# Designing a nanobody against terpredoxin

The target is terpredoxin from Pseudomonas: MPRVVFIDEQSGEYAVDAQDGQSLMEVATQNGVPGIVAECGGSCVCATCRIEIEDAWVEIVGEANPDENDLLQSTGEPMTAGTRLSCQVFIDPSMDGLIVRVPLPA

The starting nanobody, numbered sequentially rather than by an antibody scheme, is: QVQLQESGGGLVQPGGSLRLSCAASGSDLSNSYVGWYRQVPGKERELVATITPDGRPRFADSARGRFTISRGNAKNTVYLQMNNLKPEDTAVYYCWSLDVEESRYITWGQGTQVTVSS

Every structure and every effect on binding described here comes from computation, not from experiment.

## The nanobody's CDR loops

Trial 1 makes the change Arg58Ile in the nanobody's CDR2, and predicted binding is reduced. The change swaps a long, charged side chain for a compact hydrophobic one. Neither the starting design nor this variant can be placed reliably on the target, so no contacts explain the result. The starting design remains the current lead.

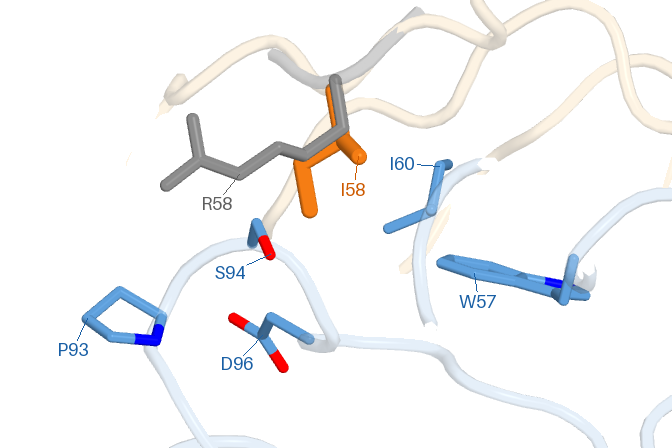
Arg58Ile near target Trp57 and Ile60, with the old binder laid onto the new pose, the old side chain in gray, the new one in orange and target residues in blue. Dashes in these pictures mark polar contacts in a single prediction; the discussion ignores those that don't recur across predictions.

Trial 2 combines Tyr33Asn in CDR1, Phe59Tyr in CDR2 and Ser103Thr in CDR3. Predicted binding is reduced here too. The docking is still uncertain, and nothing separates the loss of a ring at position 33 from the two milder changes.

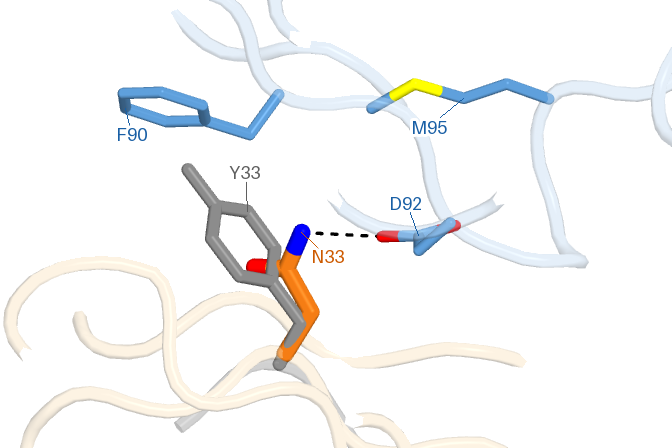
Tyr33Asn near target Phe90, Asp92 and Met95, with the old binder laid onto the new pose.

In trial 3, Arg56Lys and Phe59Arg, both in CDR2, reduce predicted binding. One preserves a positive charge and the other adds one, but there is no trustworthy complex in which to judge either.

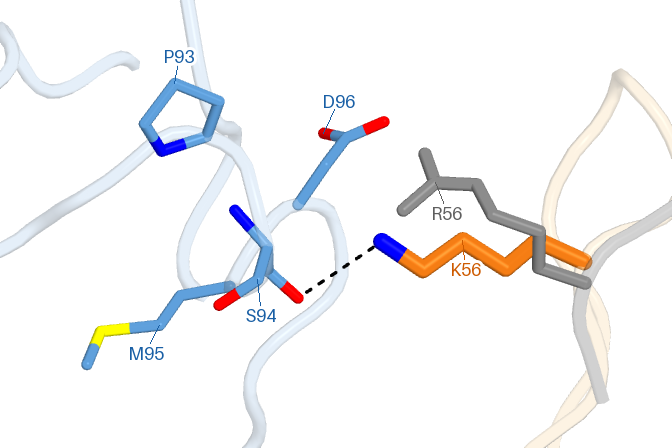
Arg56Lys beside target Pro93, Ser94, Met95 and Asp96.

With Tyr33Thr in CDR1 and Leu98Asp in CDR3, trial 4 gives reduced predicted binding. Both replace a bulky side chain with a smaller polar one. The model again settles on no clear placement, and the lead stands.

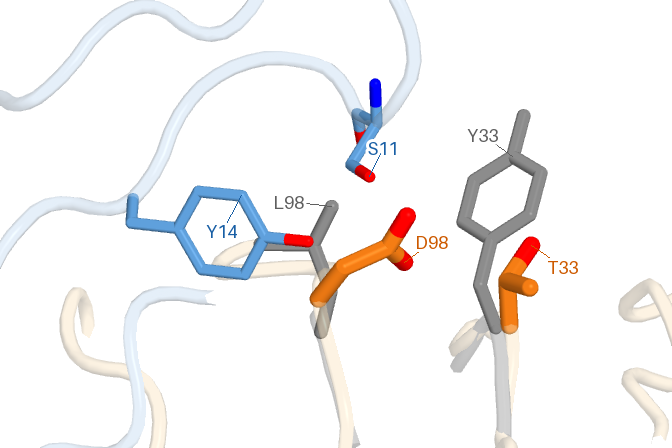
Tyr33Thr and Leu98Asp with target Ser11 and Tyr14, the old binder laid onto the new pose.

Trial 5 pairs Leu98Val with Val100Asn in CDR3, and predicted binding is improved. A credible complex now appears, in which the nanobody's Val98 rests against target Arg3 and the backbone of Asn100 forms a hydrogen bond to the same residue. Because that bond uses the main chain, the asparagine may act indirectly, perhaps by favoring a suitable loop shape. The two changes cannot be separated here, and both enter the current lead.

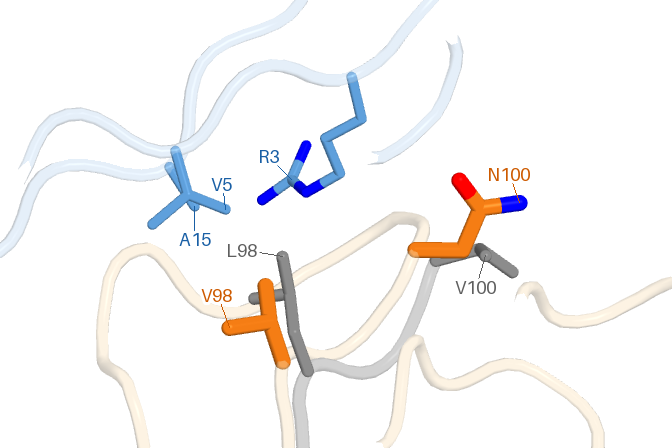
Leu98Val and Val100Asn beside target Arg3, Val5 and Ala15.

## The surface around target Arg3 and Trp57

Trial 6 brings together Tyr33Val, Arg58Gly and Arg104His, which greatly reduce predicted binding. In the lead, the nanobody's Tyr33 lies against target Arg3, Asp96 and Gly97 and forms a hydrogen bond to Asp96. Its Arg58 leans on target Trp57 and Ile60, while Arg104 only grazes the target. The variant has no dependable placement. Stripping down two side chains with substantial contacts is a plausible cause, though their shares are unknown.

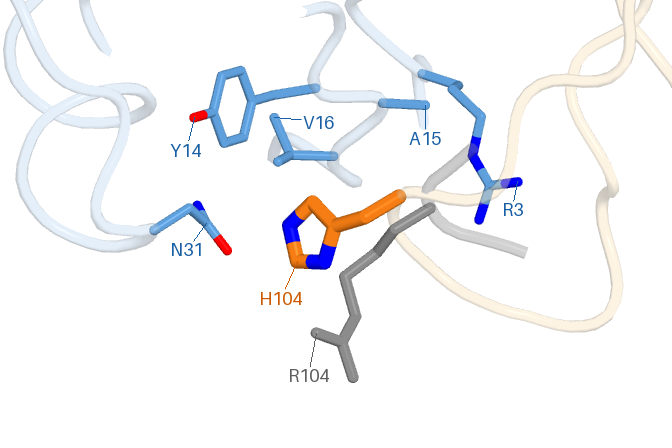
Arg104His near target Arg3, Tyr14, Ala15 and Val16.

Trial 7 applies Val98Leu, Asn100Val and Ile106Leu, and predicted binding is sharply reduced. This restores the starting CDR3 except at position 106, where the lead's isoleucine sits against target Glu13. The well-defined complex disappears, as one might expect on undoing trial 5, although Leu106 may also contribute. The lead is kept.

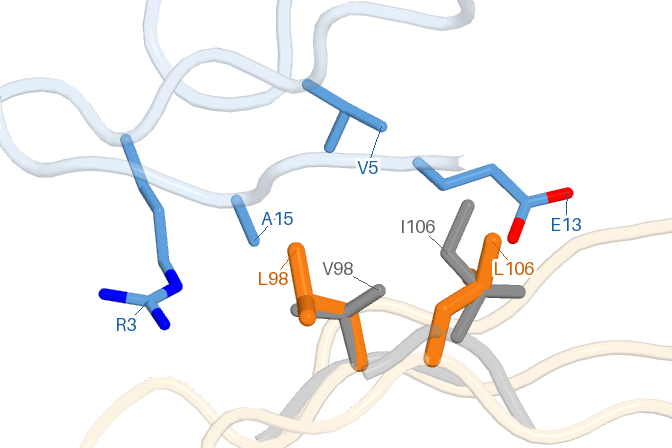
Ile106Leu and Val98Leu near target Arg3, Val5, Glu13 and Ala15, with the variant laid onto the earlier design's pose.

For trial 8, the changes are Arg58Ile, Val98Leu and Tyr105Arg. Predicted binding is improved, and all three pass into the current lead. Ile58 keeps the contacts with target Trp57 and Ile60 and adds Ala56, a nonpolar patch that should suit a branched hydrocarbon. Leu98 reaches target Ala15 as well as Arg3, while position 105 has no lasting contact before or after. The nanobody's framework also engages: Tyr37 meets target Glu54, Leu47 meets Ala56, and Arg45 forms a salt bridge with Glu13.

No single change can take the credit, but two comparisons are useful. Leu98 is evidently acceptable, which points to Asn100 as the likelier source of the gain in trial 5. And Arg58Ile, unhelpful in trial 1, belongs to a better design here, suggesting that its value depends on the rest of the interface being in place.

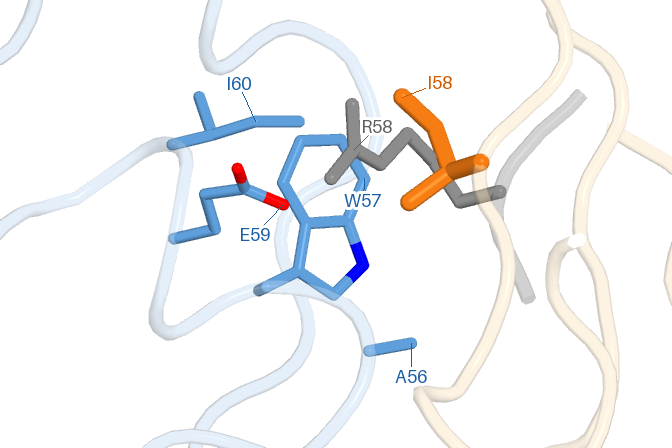
Arg58Ile beside target Ala56, Trp57, Glu59 and Ile60.

Trial 9 changes only Thr50Glu, in CDR2, and this improves predicted binding. The threonine had no persistent contact, whereas the glutamate forms a hydrogen bond to target Trp57 and lies against both Trp57 and Gly97. Its extra length probably brings a good hydrogen-bond acceptor within reach of the tryptophan. The gain comes despite loss of the salt bridge between the nanobody's Arg45 and target Glu13. Glu50 joins the current lead.

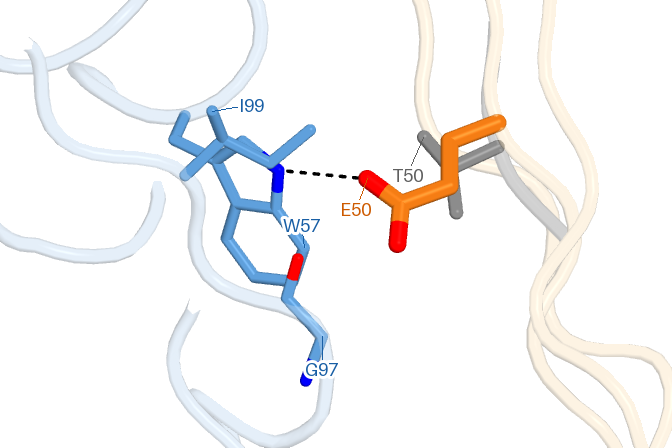
Thr50Glu beside target Trp57, Gly97 and Ile99.

Trial 10 tests Tyr33Val alone. Predicted binding is greatly reduced, and the nanobody no longer docks convincingly. Valine has neither the broad ring that covers target Arg3, Asp96 and Gly97 nor a hydroxyl to offer Asp96. This change could therefore account for much of trial 6 by itself, and Tyr33 stays.

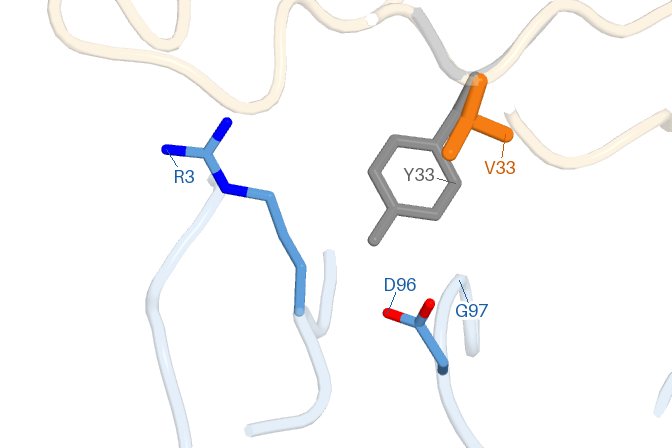
Tyr33Val near target Arg3, Asp96 and Gly97, with the variant laid onto the earlier design's pose.

## CDR3 and its neighbors along the target's N-terminal strands

In trial 11, Arg105Thr leaves predicted binding essentially unchanged. The arginine has no stable partner on the target, and the threonine merely brushes Glu13. Position 105 appears to contribute little, and the lead keeps its arginine.

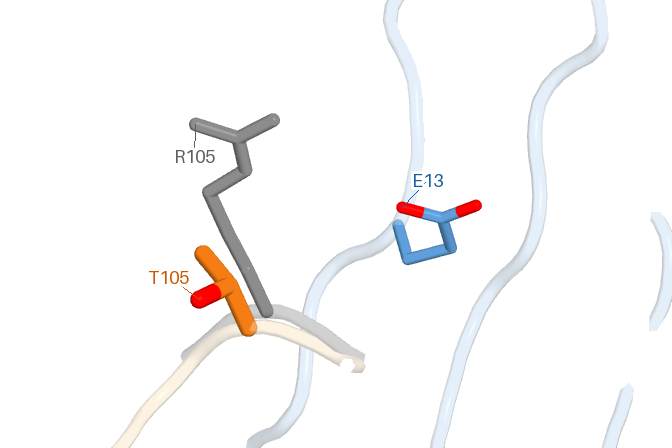
Arg105Thr near target Glu13.

Next door, trial 12 makes Arg104Ser, with predicted binding again about the same. The arginine skims target Glu13, Ala15 and Val16, and the serine makes equally faint contact with Arg3, Glu13, Tyr14 and Ala15. Neither length nor charge seems important here, and the change is not adopted.

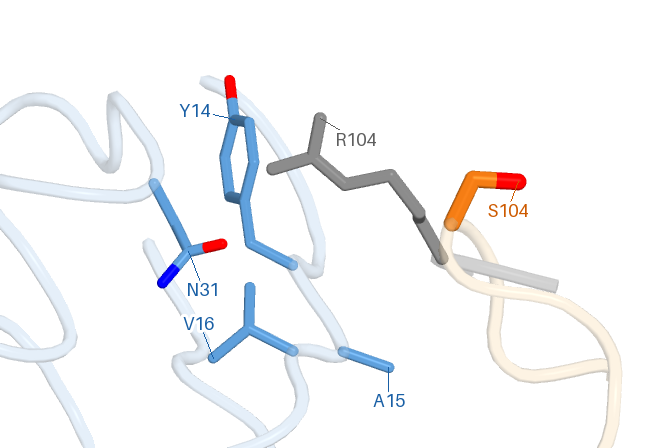
Arg104Ser near target Tyr14, Ala15, Val16 and Asn31.

Trial 13 combines Arg56Thr in CDR2 with Arg104Leu, and predicted binding is effectively unchanged. Thr56 gives up the arginine's contact with target Ser94, including a hydrogen bond to its backbone. The nanobody's Tyr37 also lets go of target Glu54, and Asn100 loses its backbone bond to Arg3. In exchange, Leu104 settles against target Arg3 and Ala15, and the nanobody's Trp96 meets target Val5. The gains may offset the losses, or none may matter much. The lead stays as it is.

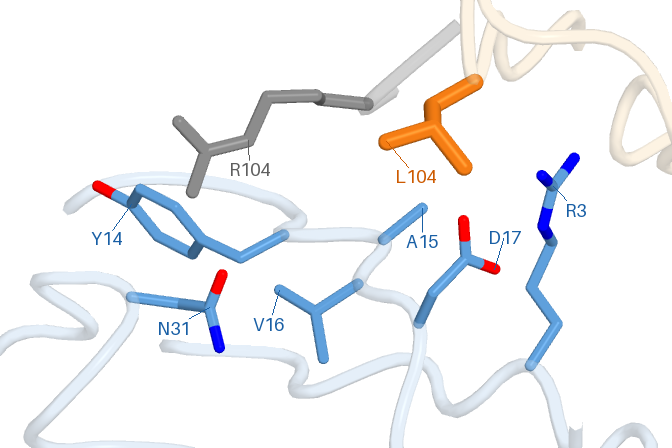
Arg104Leu near target Arg3, Tyr14, Ala15 and Val16.

Trial 14, Glu102Asp, shows no real change in predicted binding. Shortening the acidic side chain takes it from no sustained contact to a marginal one with target Arg3. No salt bridge forms, and the lead retains Glu102.

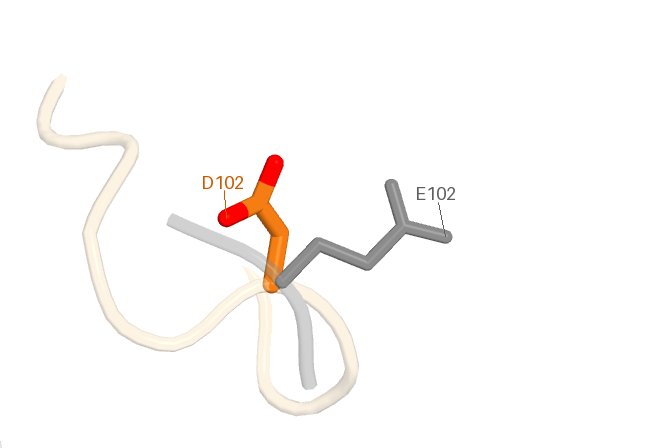
Glu102Asp, with no target residue close enough to be drawn.

Trial 15 makes Tyr33Glu, Glu50Met and Asn100Asp together. Predicted binding is greatly reduced, and the model cannot place the variant with confidence. Glu33 removes the ring and would put a negative charge near target Asp96. Met50 lacks a strong acceptor for target Trp57, and Asp100 alters a residue whose backbone bonds to target Arg3. Trial 10 suggests that losing the tyrosine could suffice, so little can be concluded about the other two. None is carried forward.

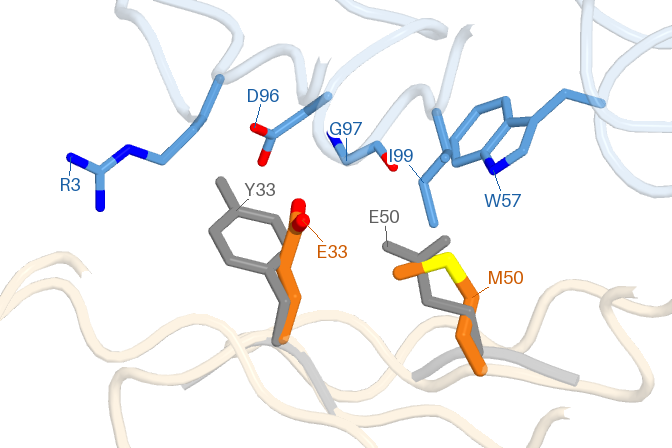
Tyr33Glu and Glu50Met near target Arg3, Trp57, Asp96 and Gly97, with the variant laid onto the earlier design's pose.

In trial 16, the single change Ser103Gln improves predicted binding. Position 103 forms a backbone hydrogen bond to target Arg3 both before and after, so the visible differences lie with its neighbors. The nanobody's Asp99 gains a salt bridge to Arg3, while Leu98 and Asn100 lose their contacts with that residue. The glutamine may shift the loop toward a better charge pairing, a reminder to look beyond the residue that was changed. Gln103 enters the current lead.

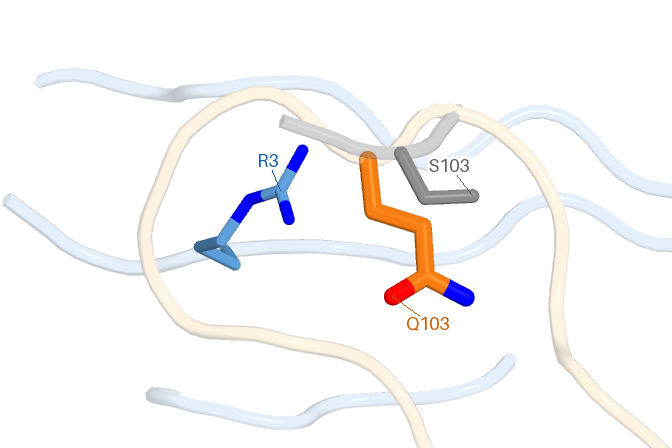
Ser103Gln beside target Arg3.

## CDR2 and the target's helix at Ala56 and Trp57

Trial 17 makes Glu50Asn, and predicted binding is strongly reduced. The hydrogen bond to target Trp57 disappears, leaving only glancing contacts with Trp57, Gly97 and Ile99. The nanobody's Tyr37 trades target Glu54 for Ile99, and Leu98 returns to target Arg3 as the Asp99 salt bridge breaks. Asparagine is polar but, like the original threonine, is shorter than glutamate and uncharged. Reach, charge or both probably matter, and Glu50 stays.

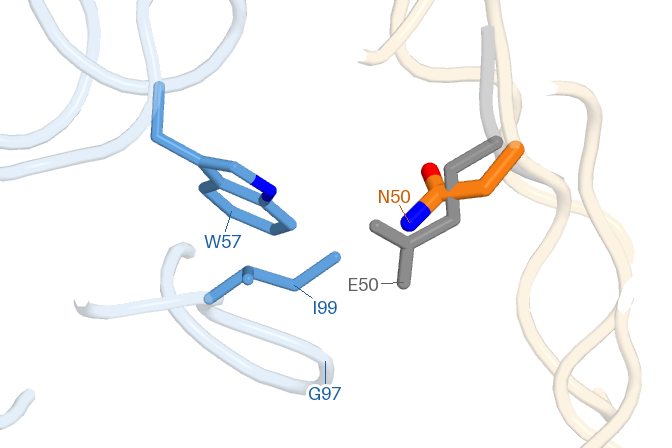
Glu50Asn beside target Trp57, Gly97 and Ile99.

With Phe59Val, trial 18 leaves predicted binding much as it was. Either side chain only grazes target Ala56, so the ring seems dispensable. The nanobody's Asp61 is no longer close to the similarly charged target Asp55 and Glu59, but this brings no net benefit. The lead keeps Phe59.

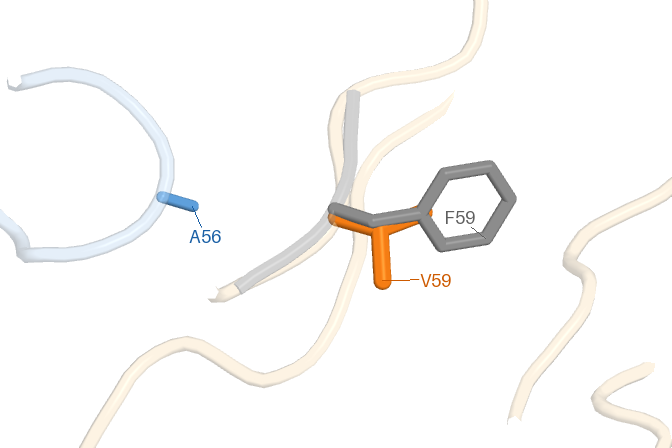
Phe59Val near target Ala56.

Trial 19 pairs Ile58Arg with Arg105Ser, and predicted binding is greatly reduced. Arg58 still lies against target Trp57 and Ile60 but misses Ala56, and the nearby Arg56 of the nanobody loses its hold on target Ser94. The nanobody's Asp61 moves away from target Glu59, and position 105 has only fleeting contacts with either side chain. Since threonine was tolerated at 105, the return of arginine to the nonpolar patch is the likelier cause, though this pair does not prove it. Neither change is kept.

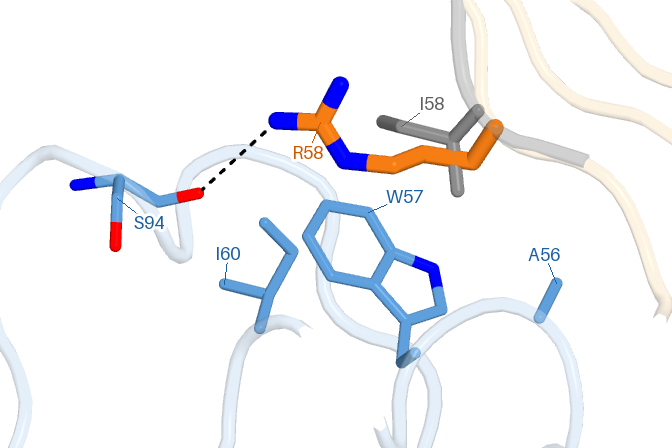
Ile58Arg beside target Ala56, Trp57, Ile60 and Ser94.

## The whole interface

The best design is the lead from trial 16, which differs from the start by Thr50Glu, Arg58Ile, Val100Asn, Ser103Gln and Tyr105Arg. Its predicted binding is greatly improved over the start, and its modelled interface is moderately confident.

Its sequence is: QVQLQESGGGLVQPGGSLRLSCAASGSDLSNSYVGWYRQVPGKERELVAEITPDGRPIFADSARGRFTISRGNAKNTVYLQMNNLKPEDTAVYYCWSLDNEEQRRITWGQGTQVTVSS

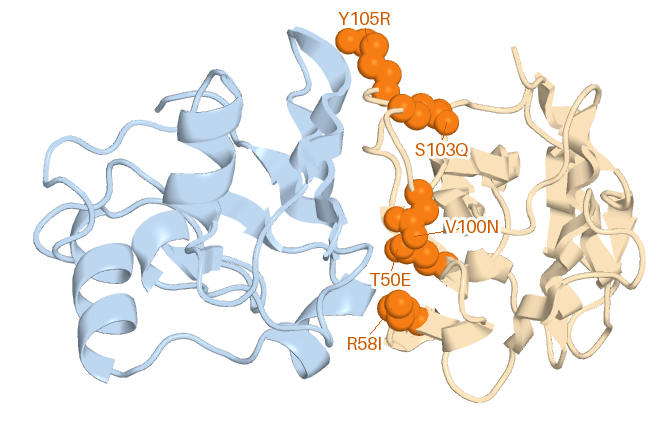
The whole final complex, with the target in pale blue, the nanobody in pale orange and the side chains that differ from the start as orange spheres.

The predictions favor a nanobody that holds both the target's Trp57 helix and the region around its Arg3. The clearest preferences are tyrosine at position 33, offering a ring and a hydrogen bond near target Asp96, and glutamate at 50, a long acceptor for Trp57. A branched hydrophobic residue at 58 appears to suit target Ala56, Trp57 and Ile60. In CDR3, the predictions favor Gln103 and probably Asn100, in a loop that presents Asp99 and backbone hydrogen bonds to target Arg3. The framework adds to the modelled interface, with Tyr37 and Leu47 at target Glu54 and Trp108 at target Glu13, though these positions were never varied.

Nanobody positions 59, 102, 104 and 105 tolerate the single changes tried, and seem to offer the most freedom. The predictions argue against removing the ring at 33 or shortening the side chain at 50 and, less directly, against arginine at 58 or valine at 100 in the assembled interface.